Binding the ribosome maturation factor RimM poses a problem of mixed chemistry: exposed aliphatic side chains and prolines offer a surface to bury, but they lie among acidic residues and backbone groups that need water or a polar partner. All structures and binding outcomes here were computed, and none was measured.

Target sequence: MTSLIAIGKVTAPHGVAGEIRVLPLTDFPDRFQQLKKVYLTGKGMAGPRLLTVTGVKYHKKFVILKLAGVESRTEAEKLRDCYLKIEPSELVPLPPGHYYHFQIIGLQVKTLEGEVLGEVVEILTPGCNDVYVVQDQEGNEILIPAIKDVVREIDLEGGLMRVELLEGLR

Starting 73-residue minibinder: QRELRAVLPPEGSGDSVAEAYLSLFFSLFRKVKTPEEAKELFKRFRKPIRRFLKYLKKNFPDFDFYDFDKLLR

Modelled complex:
Amino acid sequence: MTSLIAIGKVTAPHGVAGEIRVLPLTDFPDRFQQLKKVYLTGKGMAGPRLLTVTGVKYHKKFVILKLAGVESRTEAEKLRDCYLKIEPSELVPLPPGHYYHFQIIGLQVKTLEGEVLGEVVEILTPGCNDVYVVQDQEGNEILIPAIKDVVREIDLEGGLMRVELLEGLR
Amino acid sequence: QRELRAVLPPEGSGDSVAEAYLSLFFSLFRKVKTPEEAKELFKRFRKPIRRFLKYLKKNFPDFDFYDFDKLLR
């Protein structure tokens, strides 16, 4: 099963001709300008629907989209709270040392000595550095600051993160 | 899953490990608006906070950490 990536949430109709108001759920809101097709998902839908994007404009923190086949305010209202998603192949490329949250969540975490600490279950974003919440099989949580003195290796293909922890913080 | 990124800063550009933990805990408790939120946050992170405080007292025994204790309240 291919996992789709959310990039926006429909919050309201816009105007009378079927445009929708979208709250971006991406660190790259300018990406919508180049978006040609997008998956629409929501509660009660049998599965994702692929729709063609025919118009894009920006208004404050929102993106206003026009989707082919959505031609009235009534039709647009039915899309409230739906999510707009893309396939992983359409993700904005990242430079070295940058990762998507979903790539980090689920990694097995080991120390450099081979001790298994658990799995990344959450990323906290307090402002300066991200912090990975690592949970073992008993539910105990360890907080790993996302700095290179601590996070020594990320192997996405192997599903592994290797860390160096301060003595006593285990 | 969302198109949100995590940044791992280049070597030599970030804070020390101790500073990273302090920054995290300051940030978490600054967002607390009610005593109930504080209790929930402390309950979840009590063990990591306690371990880090023990680490600081062990490795910096001559420093006064009274301000750090206030931030955990």

In the starting model, the binder's helices lay against the target's C-terminal region, while its N-terminal tail reached toward the target's N-terminal residues. Each variant was built from and compared with the reference, the best design up to that point.

P9L altered a binder tail proline that grazed the target's Asn129, Ala146 and Lys148. Predicted binding was about the same, and the reference stayed. Leucine, which has the backbone NH that proline lacks, made main-chain hydrogen bonds with target Ala146 and Lys148 and rested on Asn129, but these additions brought no clear benefit.

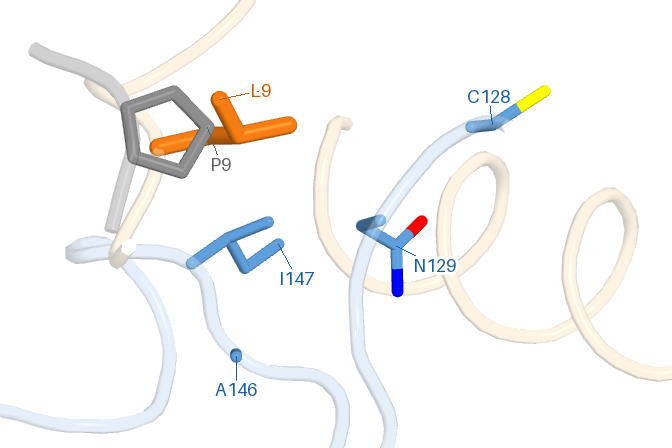
P9L near target Asn129 and Ala146, with the old side chain gray, the new one orange and target residues blue. In every panel, a dashed line is a polar contact in that particular model; only those that persist from model to model count as bonds in the text.

E3P+R50E+F52T changed three binder positions. Glu3 had formed a salt bridge with target Arg31 and hydrogen bonds with Ala6, Thr26, Asp27 and Val92; Arg50 had no steady partner; Phe52 lay against target Leu169. The mutant was expected to bind less avidly than the reference. It could not be placed confidently, and no single replacement could be blamed.

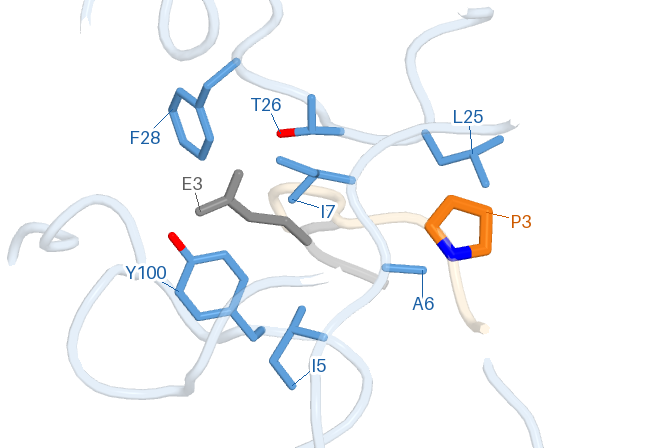
E3P laid onto the earlier pose, near target Ala6, Thr26 and Phe28.

S23I+L24G+F45W replaced binder Ser23, which brushed target Cys128; Leu24, which covered target Pro126 and Val131; and Phe45, which sat on target Leu124 and Leu143. Predicted affinity slipped, and no reliable pose emerged. Glycine may have removed useful nonpolar surface and weakened the helix, or tryptophan may have crowded its site.

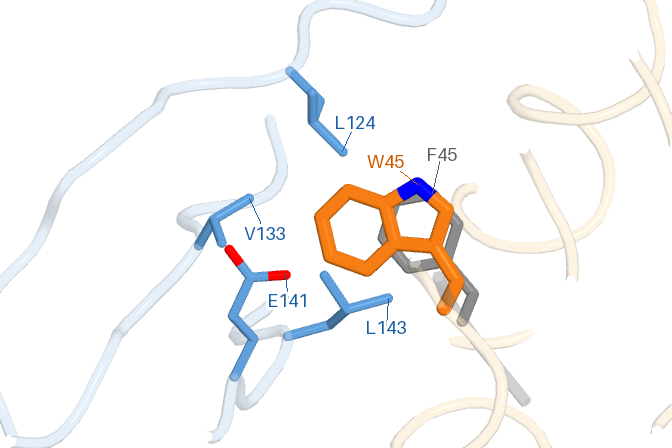
F45W among target Leu124, Val133, Glu141 and Leu143.

Q1Y+R2F+E3I rewrote the binder's tip, where Gln1 touched target Ile5, Ala6 and Phe102, Arg2 touched target Leu25, and Glu3 held its polar network. The predicted change in binding was a decrease. The pose shifted, none of the new residues found a steady partner, and binder Leu4 and Arg5 lost hydrogen bonds. Whether these losses caused the decline was unclear.

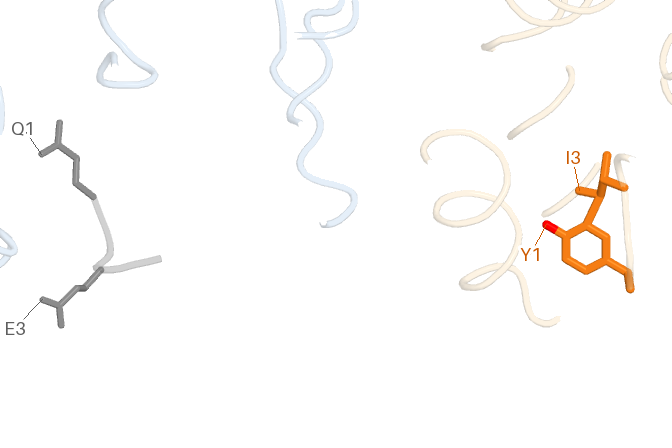
Q1Y and E3I, with the old binder laid onto the new pose and no target residue close enough to draw.

Y21H replaced a tyrosine in the binder's first helix that lay against target Pro145 and Leu169 and hydrogen-bonded to the Leu143 backbone. This mutant was expected to bind far less avidly, and it had no confident pose. Histidine is shorter and more polar, so it probably could neither cover the nonpolar patch nor reach the backbone partner.

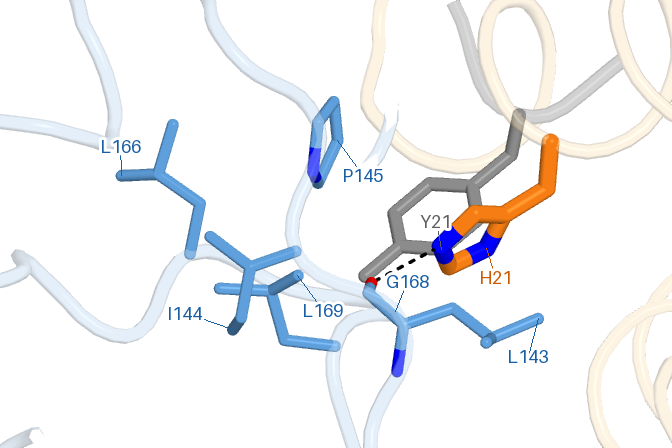
Y21H near target Leu143, Pro145, Leu166 and Leu169.

A6Q+Y21W changed the same tyrosine along with binder Ala6, whose backbone paired with that of target Tyr99. Modelled affinity fell, again without a dependable pose. Tryptophan kept an aromatic surface but had a different shape and no hydroxyl, a plausible cause, although the glutamine could have contributed.

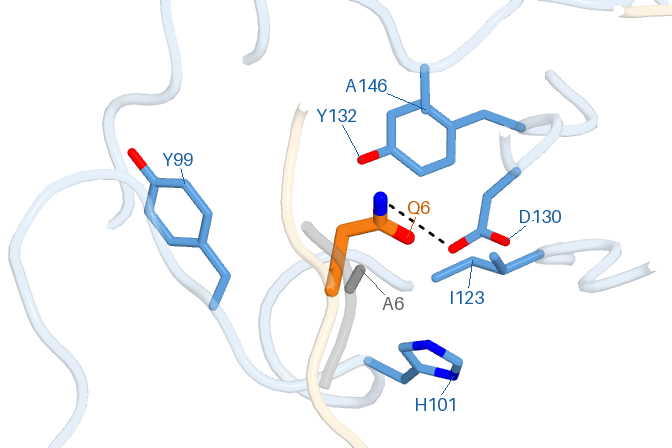
A6Q near target Tyr99, His101 and Tyr132.

V17I+Y21F+R44M combined a replacement of binder Tyr21 with changes to Val17, which touched target Val150 and Leu166, and Arg44, which formed salt bridges with target Glu122 and Glu141. The prediction was a large decrease in binding, with no trustworthy placement. Phenylalanine lacks the hydroxyl and methionine the charge, so either lost polar interaction might have mattered.

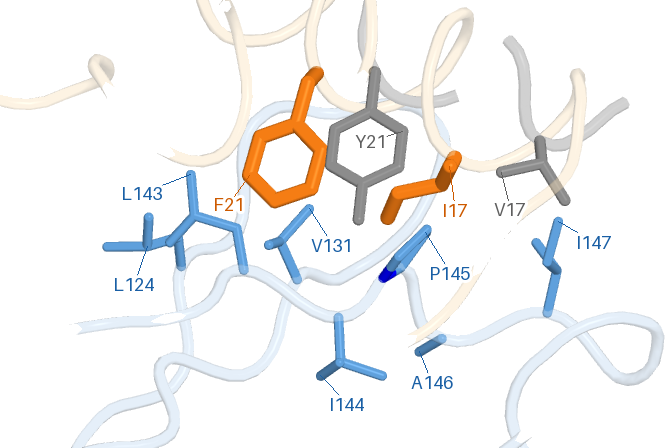
V17I and Y21F laid onto the earlier pose, near target Val131, Leu143, Pro145 and Ile147.

Y55W replaced a tyrosine in the binder's third helix that rested on target Leu166. The mutant was expected to bind much as the reference did and was not kept. Tryptophan retained Leu166, reached target Leu169 and hydrogen-bonded to the Glu167 backbone, suggesting room for a larger ring but little reward for it.

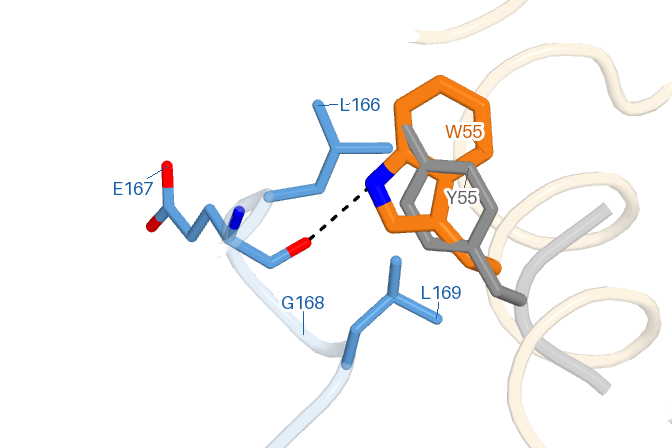
Y55W beside target Leu166, Glu167 and Leu169.

R2H+S23T altered binder Arg2, against target Leu25, and Ser23, at the fringe of target Cys128. Predicted affinity was essentially preserved, and the reference stood. Both new residues kept the same contacts, which may explain the indifference.

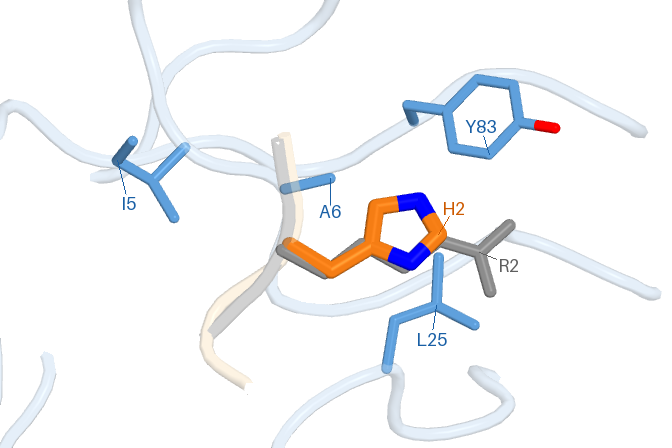
R2H near target Ile5, Leu25 and Tyr83.

R5Y+L24M changed binder Arg5, which touched target Phe28 and Leu94 and hydrogen-bonded to Asp27, and Leu24, over target Pro126 and Val131. Predicted binding increased, and this variant became the reference. Binder Tyr5 added contacts with target His98, Tyr100 and His101, while Met24 kept Val131 and traded Pro126 for Leu143 and Pro145. Methionine's flexible chain may have fitted this nonpolar patch better, but the credit could not be divided.

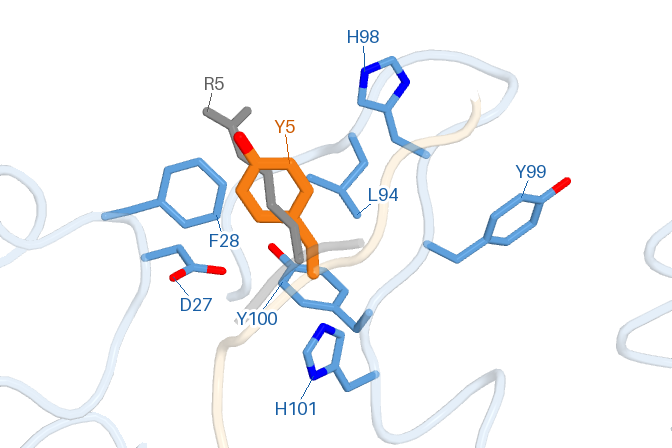
R5Y among target Asp27, Phe28, Leu94, His98 and Tyr100.

R2Y+P48I+R51F replaced binder Arg2, on target Leu25; Pro48, on target Leu143; and Arg51, which lay along target Leu169 and hydrogen-bonded to the Arg170 backbone. The mutant was expected to bind far less avidly, and its placement was uncertain. Losing proline near the start of the third helix, or arginine's hydrogen bonding, may have outweighed the added nonpolar surface.

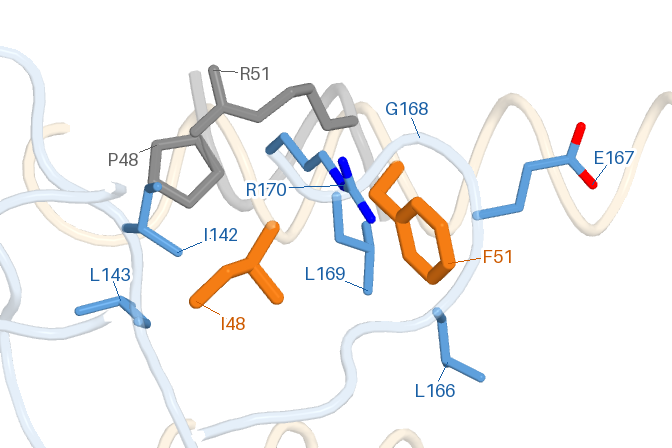
P48I and R51F laid onto the earlier pose, near target Leu143, Leu169 and Arg170.

E3P+G12L+K31T changed binder Glu3, with its network around target Thr26 and Arg31; Gly12, which had no steady contact; and Lys31, which touched target Pro126 and hydrogen-bonded to the Thr125 backbone. Predicted affinity climbed, making this the reference. Binder Thr31 kept Pro126, but Pro3 and Leu12 had no steady partners. The pose shifted and the tip let go, while binder Ser16 gained a hydrogen bond to target Asp149, Val17 met Glu164 and Ala20 met Ile147. Better seating of the first helix may explain the gain. E3P had also appeared in a weaker variant, so its own effect remained unknown.

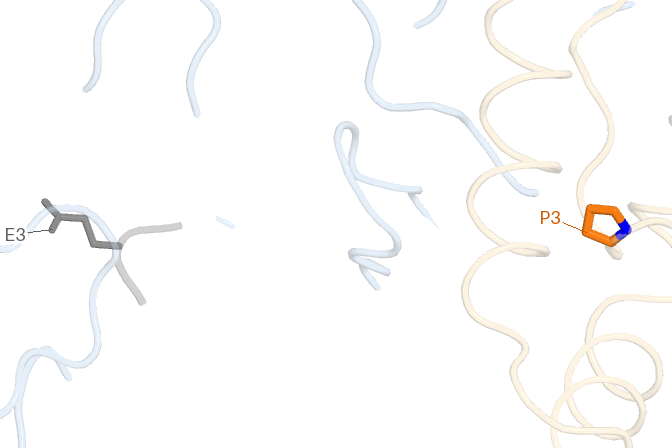
E3P, with the old binder laid onto the new pose and no target residue within drawing range.

A18L+Y21I+Y55H replaced binder Ala18, which skimmed target Leu166; Tyr55, on target Leu166 and Leu169; and Tyr21, now nestled among target Pro145, Val150, Leu165, Leu166 and Leu169 and hydrogen-bonded to the Glu164 backbone. The computed change was a large decrease in binding. In a shifted pose, binder Leu18 lost touch, Ile21 reached only Leu166 and Leu169, and His55 moved to target Glu167 and Gly168. Isoleucine was probably too short to fill the tyrosine's site and could not supply its hydrogen bond.

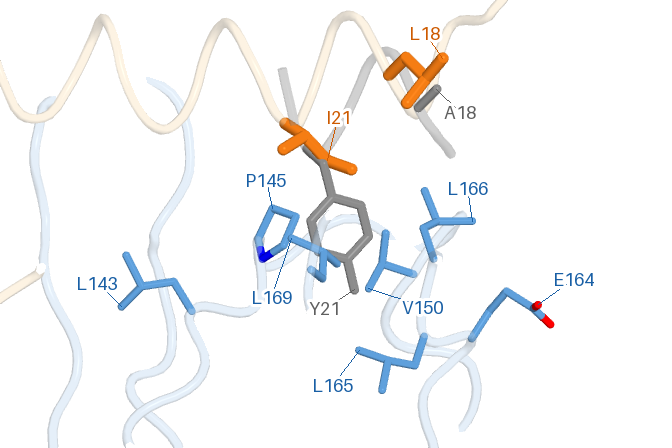
A18L and Y21I near target Pro145, Val150, Glu164 and Leu166.

Y21F+S27W changed that tyrosine together with binder Ser27, which touched target Pro126. The mutant was expected to bind far less avidly. The pose moved: binder Trp27 spread over target Leu124, Thr125 and Pro126, but Phe21 had no steady contact and Met24 lost target Ile144 and Pro145. The missing hydroxyl may have released the helix, though the bulky tryptophan could also have displaced it.

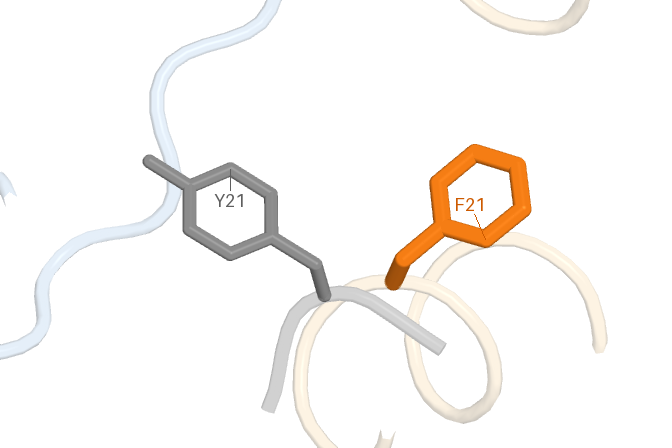
Y21F, with the old binder laid onto the new pose and no target residue near enough to show.

L8E replaced a binder tail leucine that had initially touched target Ala146, Ile147, Lys148 and Val151 but had no steady partner in the current reference. Predicted affinity rose, and the replacement was kept. Glutamate found no partner either. Elsewhere, binder Ala20 gained target Pro145 and Phe45 gained Val133, while binder Phe52 lost Leu166 and Lys58 lost a salt bridge to Glu167. These small changes did not clearly explain the gain.

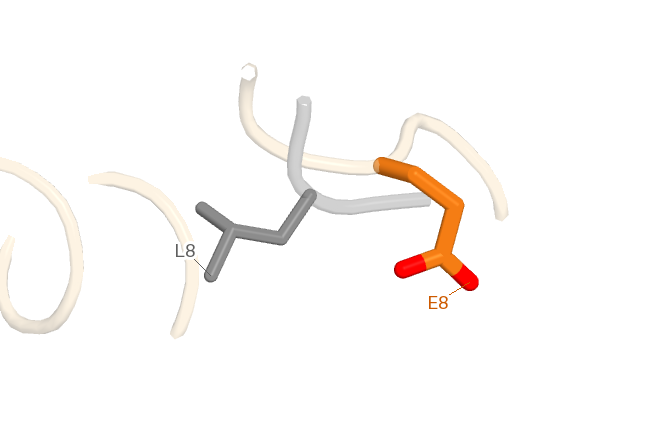
L8E, with the old binder laid onto the new pose and no target residue close enough to draw.

The best design carried E3P+R5Y+L8E+G12L+L24M+K31T. It had a confidently modelled interface and was predicted to bind far better than the start.

Final sequence: QRPLYAVEPPELSGDSVAEAYLSMFFSLFRTVKTPEEAKELFKRFRKPIRRFLKYLKKNFPDFDFYDFDKLLR

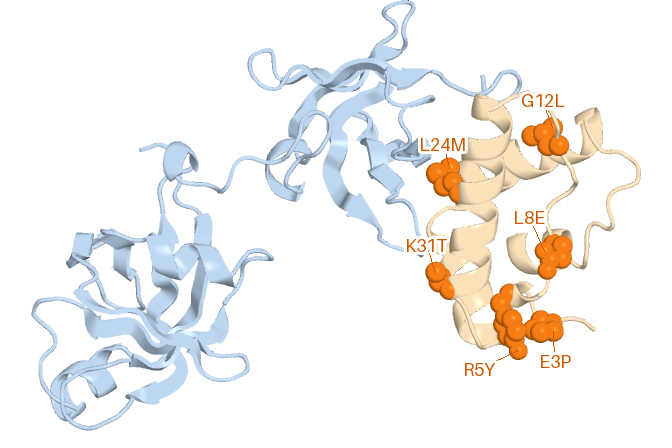
The final complex, with the target pale blue, the binder pale orange and side chains that differ from the start as orange spheres.

The predictions favored a helical face covering the target's nonpolar stretch from Leu124 to Leu169. Binder Tyr21 had the strongest support, apparently because it joined an aromatic ring against target Pro145, Val150 and Leu166 to a hydroxyl that reached the backbone. Every variant replacing it fared worse, although only histidine was tried alone. Around it, the favored design placed flexible, nonpolar Met24 over target Val131 and Leu143 to Pro145, aromatic Phe45 on Leu124, Val133 and Leu143, and compact Pro48 on Leu143. Binder position 55 accepted tyrosine or tryptophan against target Leu166. At the rim, binder Arg44 paired with target Glu122 and Glu141, Ser16 with Asp149, and Lys47 with Asn140.

The predictions argued against replacing binder Tyr21 and, less firmly because the changes came in groups, against glycine at 24 or purely nonpolar replacements for Arg44 and Arg51. They did not favor preserving tail contacts for their own sake: the best model had none, and even Tyr5 had left the interface.